A nanobody against a bacterial nucleotidyltransferase domain

The surface that the nanobody covered on its target, a bacterial nucleotidyltransferase domain-containing protein, comprised a helix bearing both hydrophobic and charged side chains, together with a neighbouring strand and loops. All structures were computed, and every change in binding reflects how a structure prediction model rated the interface, with nothing measured.

Target sequence: MKTQPTKAQQTNPGPGPADISPEEMEVYRASARRRRMVRLQEVEARYHRAWETARRAAALLKEKYGIRQVWVFGSLVRRERFHSRSDIDLAVPALDDKVWLRAVRDLLDLDPEFSIDLVELEHGSPSLRATVYEEGEEL

Starting nanobody: QVQLQESGGGLVQAGGSLRLSCVASGRINPDMPMVWFRQAPGKERKFVAAIFKSAVDYAESVKGRFTISRDNAKNTVHLQMNSLKPEDTAVYYCHSFGRNSAGNYWGKGTQVTVSS

This is the structural model for those sequences.
Amino acid sequence: MKTQPTKAQQTNPGPGPADISPEEMEVYRASARRRRMVRLQEVEARYHRAWETARRAAALLKEKYGIRQVWVFGSLVRRERFHSRSDIDLAVPALDDKVWLRAVRDLLDLDPEFSIDLVELEHGSPSLRATVYEEGEEL
Amino acid sequence: QVQLQESGGGLVQAGGSLRLSCVASGRINPDMPMVWFRQAPGKERKFVAAIFKSAVDYAESVKGRFTISRDNAKNTVHLQMNSLKPEDTAVYYCHSFGRNSAGNYWGKGTQVTVSS
């Protein structure tokens, strides 16, 4: 290290005067880079857990309620849109009211980390159906 | 948009009854289920009862003791809790979400304490 400040000047959170050494600025930048990388890794891990939970949800719907088709759509199939607060979006064919209520109840209990949105294709908007058919993944 | 407010909690002796209410402010349509959850200290949130149109469902632990009902004119859902047990002690939350629509709505909860 060729230069090091021996008398610390106040370090301001905003634009600093010339009192901040290049070494102090690089420590700040390196720390910021590390924090960004940790956040990205946490989102990536959450993404994989979300997919695991989506597959469990589909299995439950098929086994318990005989639902033959389950699609995942939304941020799980558009990875670039998945973030730390993203939910799981599932689509199914229309269900009778009692089956739907029981399915939603079971999905609410499935995994406390994720909110699962269950939509029925026949009751959705044309744009929702297009999104599911064009971008969705059948489980 | 939709705000949910629970009321009717309190302290009651085992074997007693309480009636919880959940009032919705804003527009509630009949395609939104109304659900009660509860969370005991140190435990995960658990389903209690739900109502959607004429369909109702109950957790096995409350069947025969609790009754959920809906008054659409007042945008209110009730949970009649009879034969209360100490195990029913929890914060009770009202929850609603749209069928095929965005939005999840939670109330702030109401404490129910059942003493032996």

Numbering is sequential along each chain and follows no antibody scheme. Initially, the binder's P33 and F52 lay against target W100 and L101, and framework residues F37 and F47 met target L108 and R105. Binder K53, D57 and R99 formed salt bridges. Each variant was built on the running best and compared with it.

The first variant, D57G in CDR2, was predicted to be deleterious and was discarded. The aspartate had formed a salt bridge with target R105, and without it the model could not place the binder reliably. Glycine probably left the arginine without a side chain to rest against.

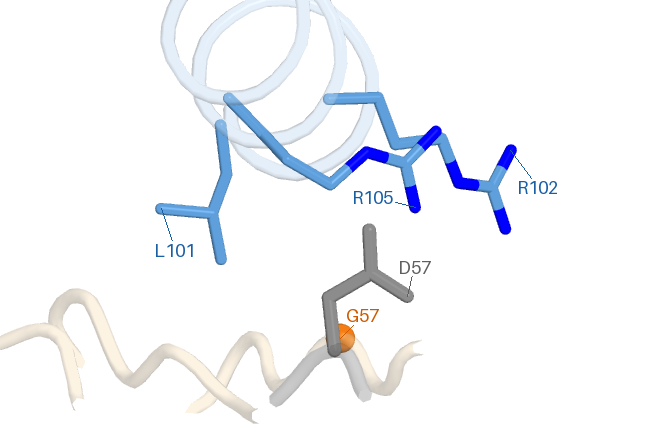
D57G near target L101, R102 and R105, with the old side chain gray, the new one orange and target residues blue. These views use one predicted model apiece and draw its polar contacts as dashes; only those that persist from model to model count as bonds in the text.

Y58F in CDR2 combined with R99F in CDR3 came out behind in the prediction and was also dropped. Y58 had only grazed target R105, whereas R99 had hydrogen-bonded to the target's L95 backbone, lain against W100 and paired with D97 and E120. The new pose was uncertain. Losing a positive charge between acidic residues was the likelier cause, although the replacements were not separated.

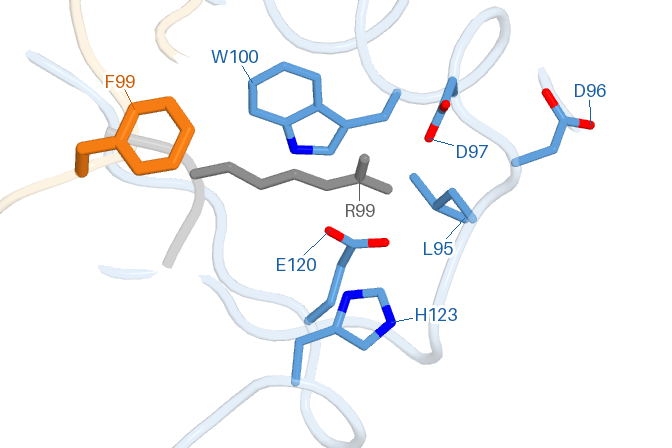
R99F laid onto the earlier pose, with target L95, D96, D97, W100, E120 and H123.

S101N in CDR3 was predicted to be neutral. Serine had brushed target D117, and asparagine added only a glancing contact with V119, so the starting design remained the running best.

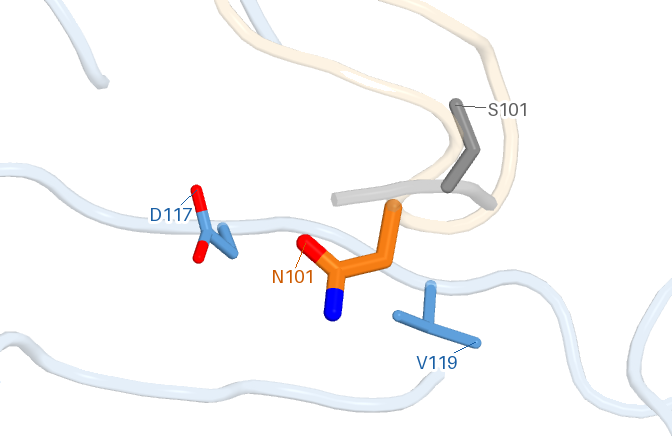
S101N beside target D117 and V119.

With G98N in CDR3, predicted affinity rose, giving a new running best. Neither residue touched the target consistently, and binder F97 lost its contact with target L108, so the contacts did not explain the gain. Asparagine may have restricted the loop's flexibility.

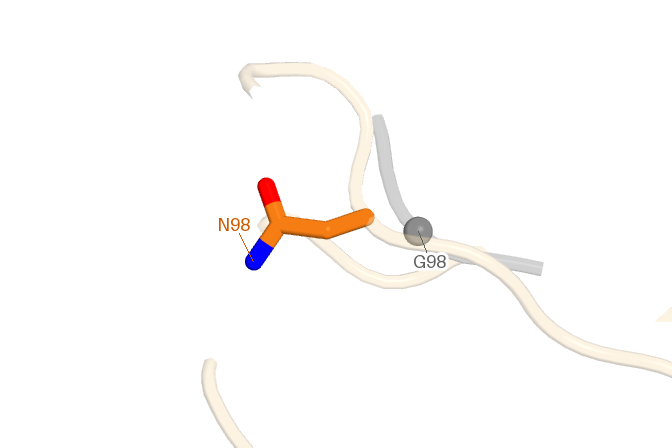
G98N, with no target residue close enough to be drawn.

A102P in CDR3 came out level and was not kept. Alanine had made no lasting contact, while proline rested against target F73 and D117. Binder R99 and G103 gained backbone hydrogen bonds to target E120 and D117, respectively, and binder A55 left target K98, with no net predicted benefit.

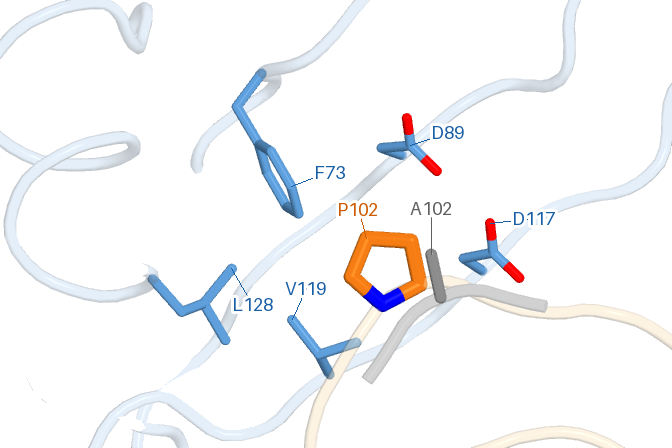
A102P among target F73, D89, D117, V119 and L128.

A50F in CDR2 was predicted to be tolerated, without advantage, and was set aside. Both side chains lay against target L101, suggesting room for a ring but no need for one. The backbone bond between binder R99 and target E120 appeared here too.

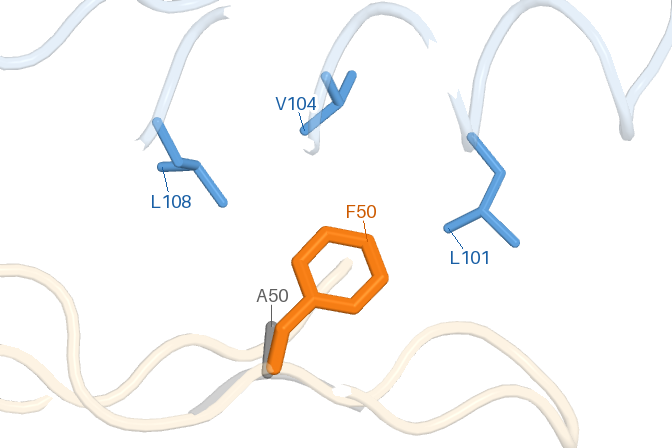
A50F near target L101, V104 and L108, with the old binder laid onto the new pose.

Combining D57W in CDR2 with F97I, N100Q and S101A in CDR3 left predicted affinity about the same, and none was retained. The pose shifted, and binder A50 and A55 lost their contacts. Tryptophan lay against target L101 and R105 in place of the salt bridge, so that charge pair was dispensable in this setting. Isoleucine met target W100 and L108 instead of W100 and V104, glutamine stayed against H123, and alanine skimmed V119 and L128.

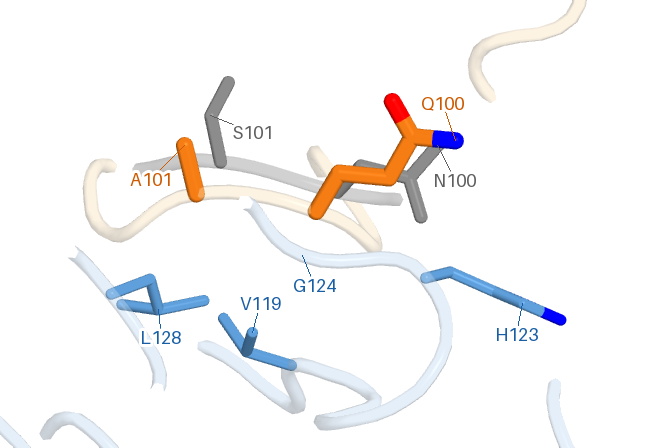
N100Q and S101A near target V119, H123, G124 and L128.

P33A in CDR1 was predicted to be beneficial and joined G98N in the running best. Alanine touched target W100, as proline had. In CDR3, A102 reached target F73, and R99 and G103 gained their backbone bonds to target E120 and D117. Removing the proline may have let the binder settle differently, though similar contacts had not sufficed with A102P.

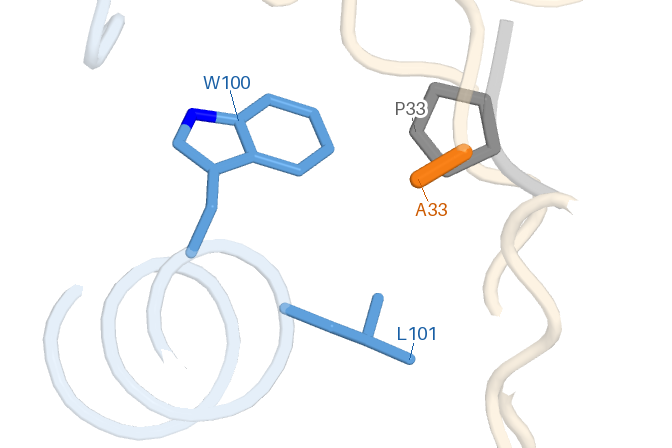
P33A beside target W100 and L101.

F52I in CDR2 was expected neither to help nor to hurt, and was not adopted. Isoleucine preserved the contacts with target W100 and L101 but not with D97, which also lost its salt bridge to binder K53. An aromatic ring seemed unnecessary here.

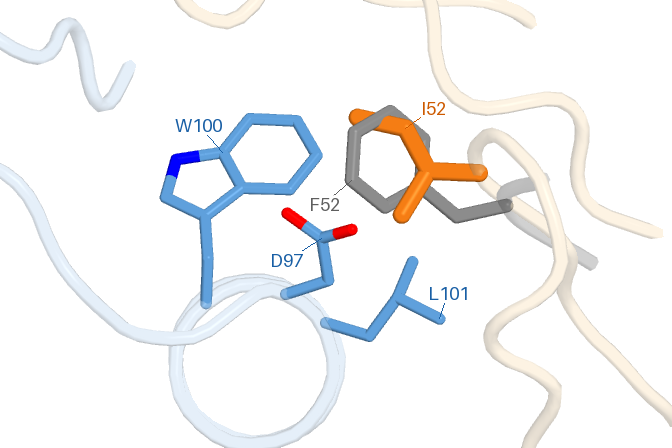
F52I against target D97, W100 and L101.

F52N likewise came out even, leaving phenylalanine in place. Asparagine gave up target W100, stayed against L101 and hydrogen-bonded to the D97 backbone. The K53 salt bridge was lost again, but binder S54 bonded to target D97 and binder R45 to the target's L108 backbone. These polar contacts may have offset the reduced packing.

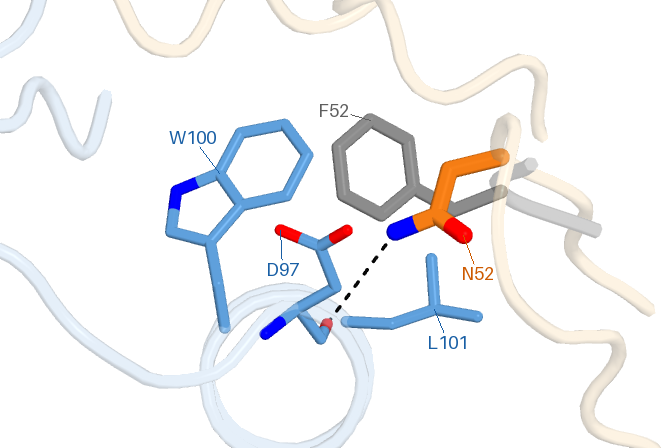
F52N against target D97, W100 and L101.

A102P, tried again with P33A present, came out ahead and was carried forward. Proline touched target F73 just as alanine had, while binder K53, R99 and N104 lost their bonds to target D97, L95 and S115, respectively. The contacts thus offered no explanation. Proline may have stiffened CDR3 in a shape that was useful only in this background.

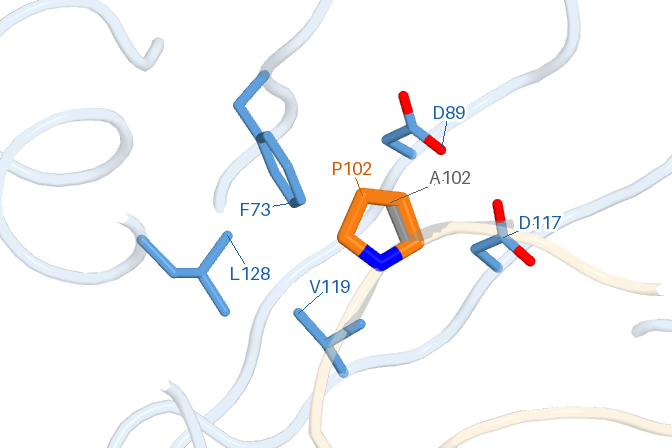
A102P in the P33A background, with target F73, D89, D117, V119 and L128.

N104Q in CDR3 was expected to help and entered the running best. Glutamine kept the hydrogen bond to target D117 and added one to the I116 backbone, while binder P102 gained contact with target D89. The extra methylene probably gave the amide enough reach to engage the strand's main chain.

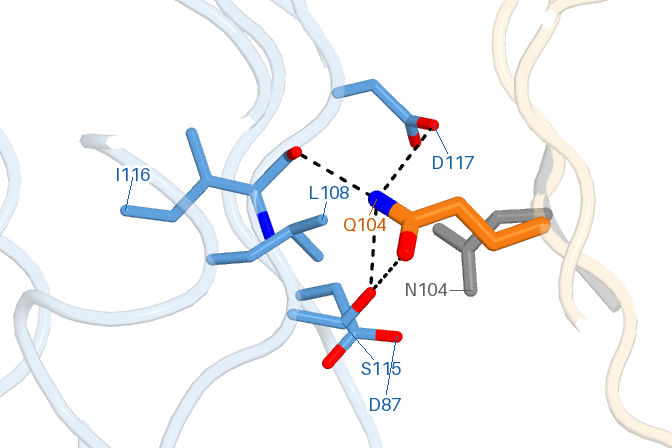
N104Q near target D87, L108, S115, I116 and D117.

Predicted affinity held steady with F97R in CDR3, which was not kept. Phenylalanine had lain against target V104 and L108. Arginine retained V104 but traded L108 for a hydrogen bond to the I116 backbone, and binder R99 regained its bond to target L95. The exchange appeared roughly even.

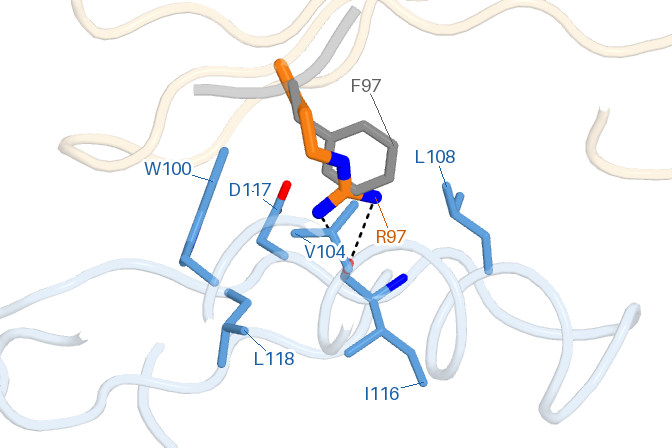
F97R among target W100, V104, L108, I116, D117 and L118.

R99K was also predicted to be neutral and was passed over. Lysine preserved the salt bridge with target D97, the contact with W100 and the backbone pairing with E120. It lost H123 but added a salt bridge with E120 and a bond to the L95 backbone, while binder P102 left target F73 and D89. Either basic residue seemed to suit this acidic site.

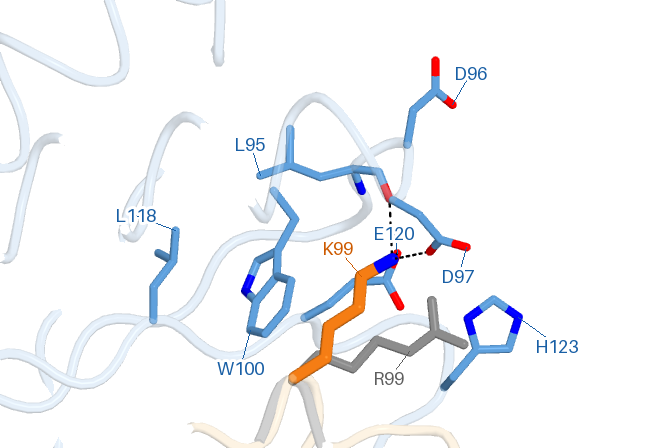
R99K among target L95, D96, D97, W100, L118, E120 and H123.

A55N in CDR2 made no appreciable difference to the prediction, and the running best stood. Asparagine rested against target K98 as alanine had, gaining no hydrogen bond.

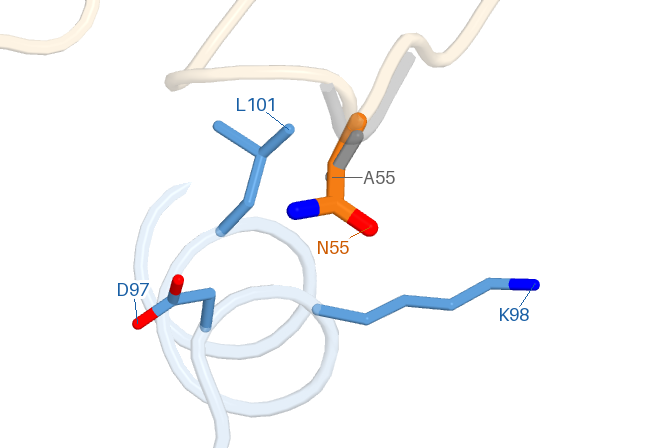
A55N near target D97, K98 and L101.

F97R and R99K together were predicted to be advantageous, and both were adopted. Arginine lay against target W100 and V104 and bonded to the I116 backbone, while lysine bridged target D97 and E120. In the framework, R45 bonded to the target backbone at L108 and F114, and the F47 backbone to target D109, although F37 and P102 lost contacts. Since each replacement had been neutral alone, the gain required both, perhaps because they reseated the binder slightly.

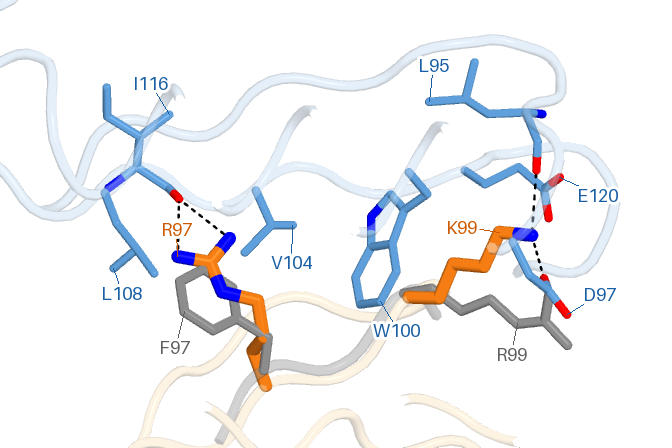
F97R and R99K with target L95, D97, W100, V104, L108, I116 and E120.

With D31G in CDR1, A55N and Y58F in CDR2, and N100Y in CDR3, predicted affinity rose, and the whole set was kept. Glycine came lightly against target W100, asparagine stayed on K98, and the F58 backbone bonded to R105. Tyrosine lay against target E120 and H123, giving up asparagine's hydrogen bonds to E120. Binder F37 and P102 recovered target L108 and D117, while R45 lost its backbone bonds. No single replacement could be credited, but the presence of Y58F strengthened the case that R99F had caused the earlier loss.

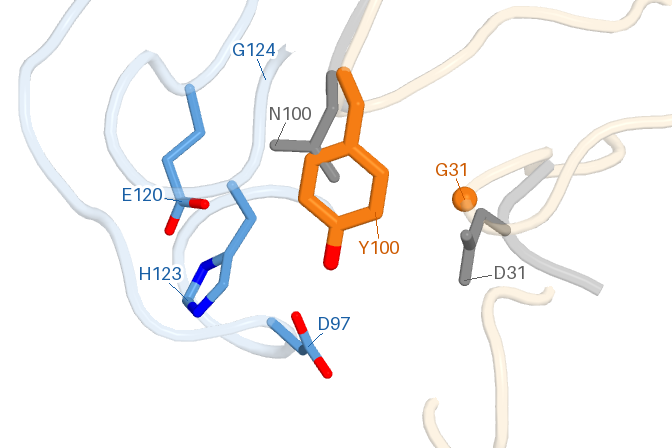
N100Y and D31G with target D97, E120, H123 and G124.

This variant was the best overall, with a confidently modelled interface, and came out far ahead of the start in the prediction. It carried D31G, P33A, A55N, Y58F, F97R, G98N, R99K, N100Y, A102P and N104Q.

Final nanobody: QVQLQESGGGLVQAGGSLRLSCVASGRINPGMAMVWFRQAPGKERKFVAAIFKSNVDFAESVKGRFTISRDNAKNTVHLQMNSLKPEDTAVYYCHSRNKYSPGQYWGKGTQVTVSS

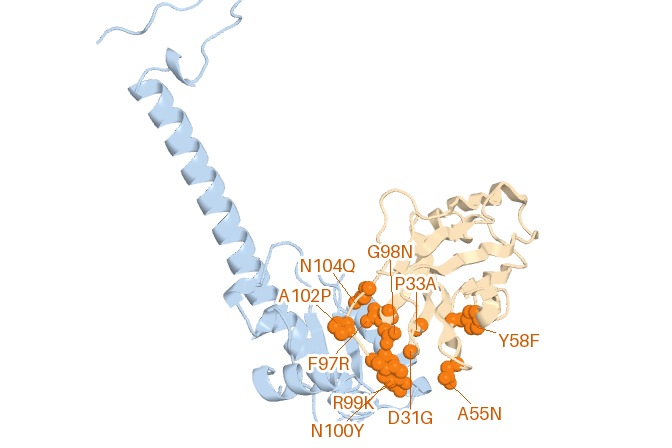
The final complex, with the target pale blue, the binder pale orange and side chains that differ from the start as orange spheres.

Taken together, the predictions favored a binder that covered the target's hydrophobic helix face and hydrogen-bonded to the adjoining strand. Target W100, L101, V104 and L108 were covered by alanine at binder position 33, phenylalanine at 37 and 52, and the aliphatic stem of arginine at 97. Binder positions 50, 52 and 55 tolerated other side chains, and added bulk alone brought no predicted gain.

Along the strand, the model favored long hydrogen-bond donors at binder positions 97 and 104 to reach the target's I116 backbone, with glutamine at 104 also engaging D117. Target D97 and E120 called for a basic residue at binder position 99, preferably lysine when arginine occupied 97. Asparagine at binder position 98 and proline at 102, the latter once P33A was present, were preferred possibly for their effect on loop shape. The predictions argued against glycine at binder position 57, which left target R105 without its partner, and, less certainly, against an uncharged aromatic residue at 99.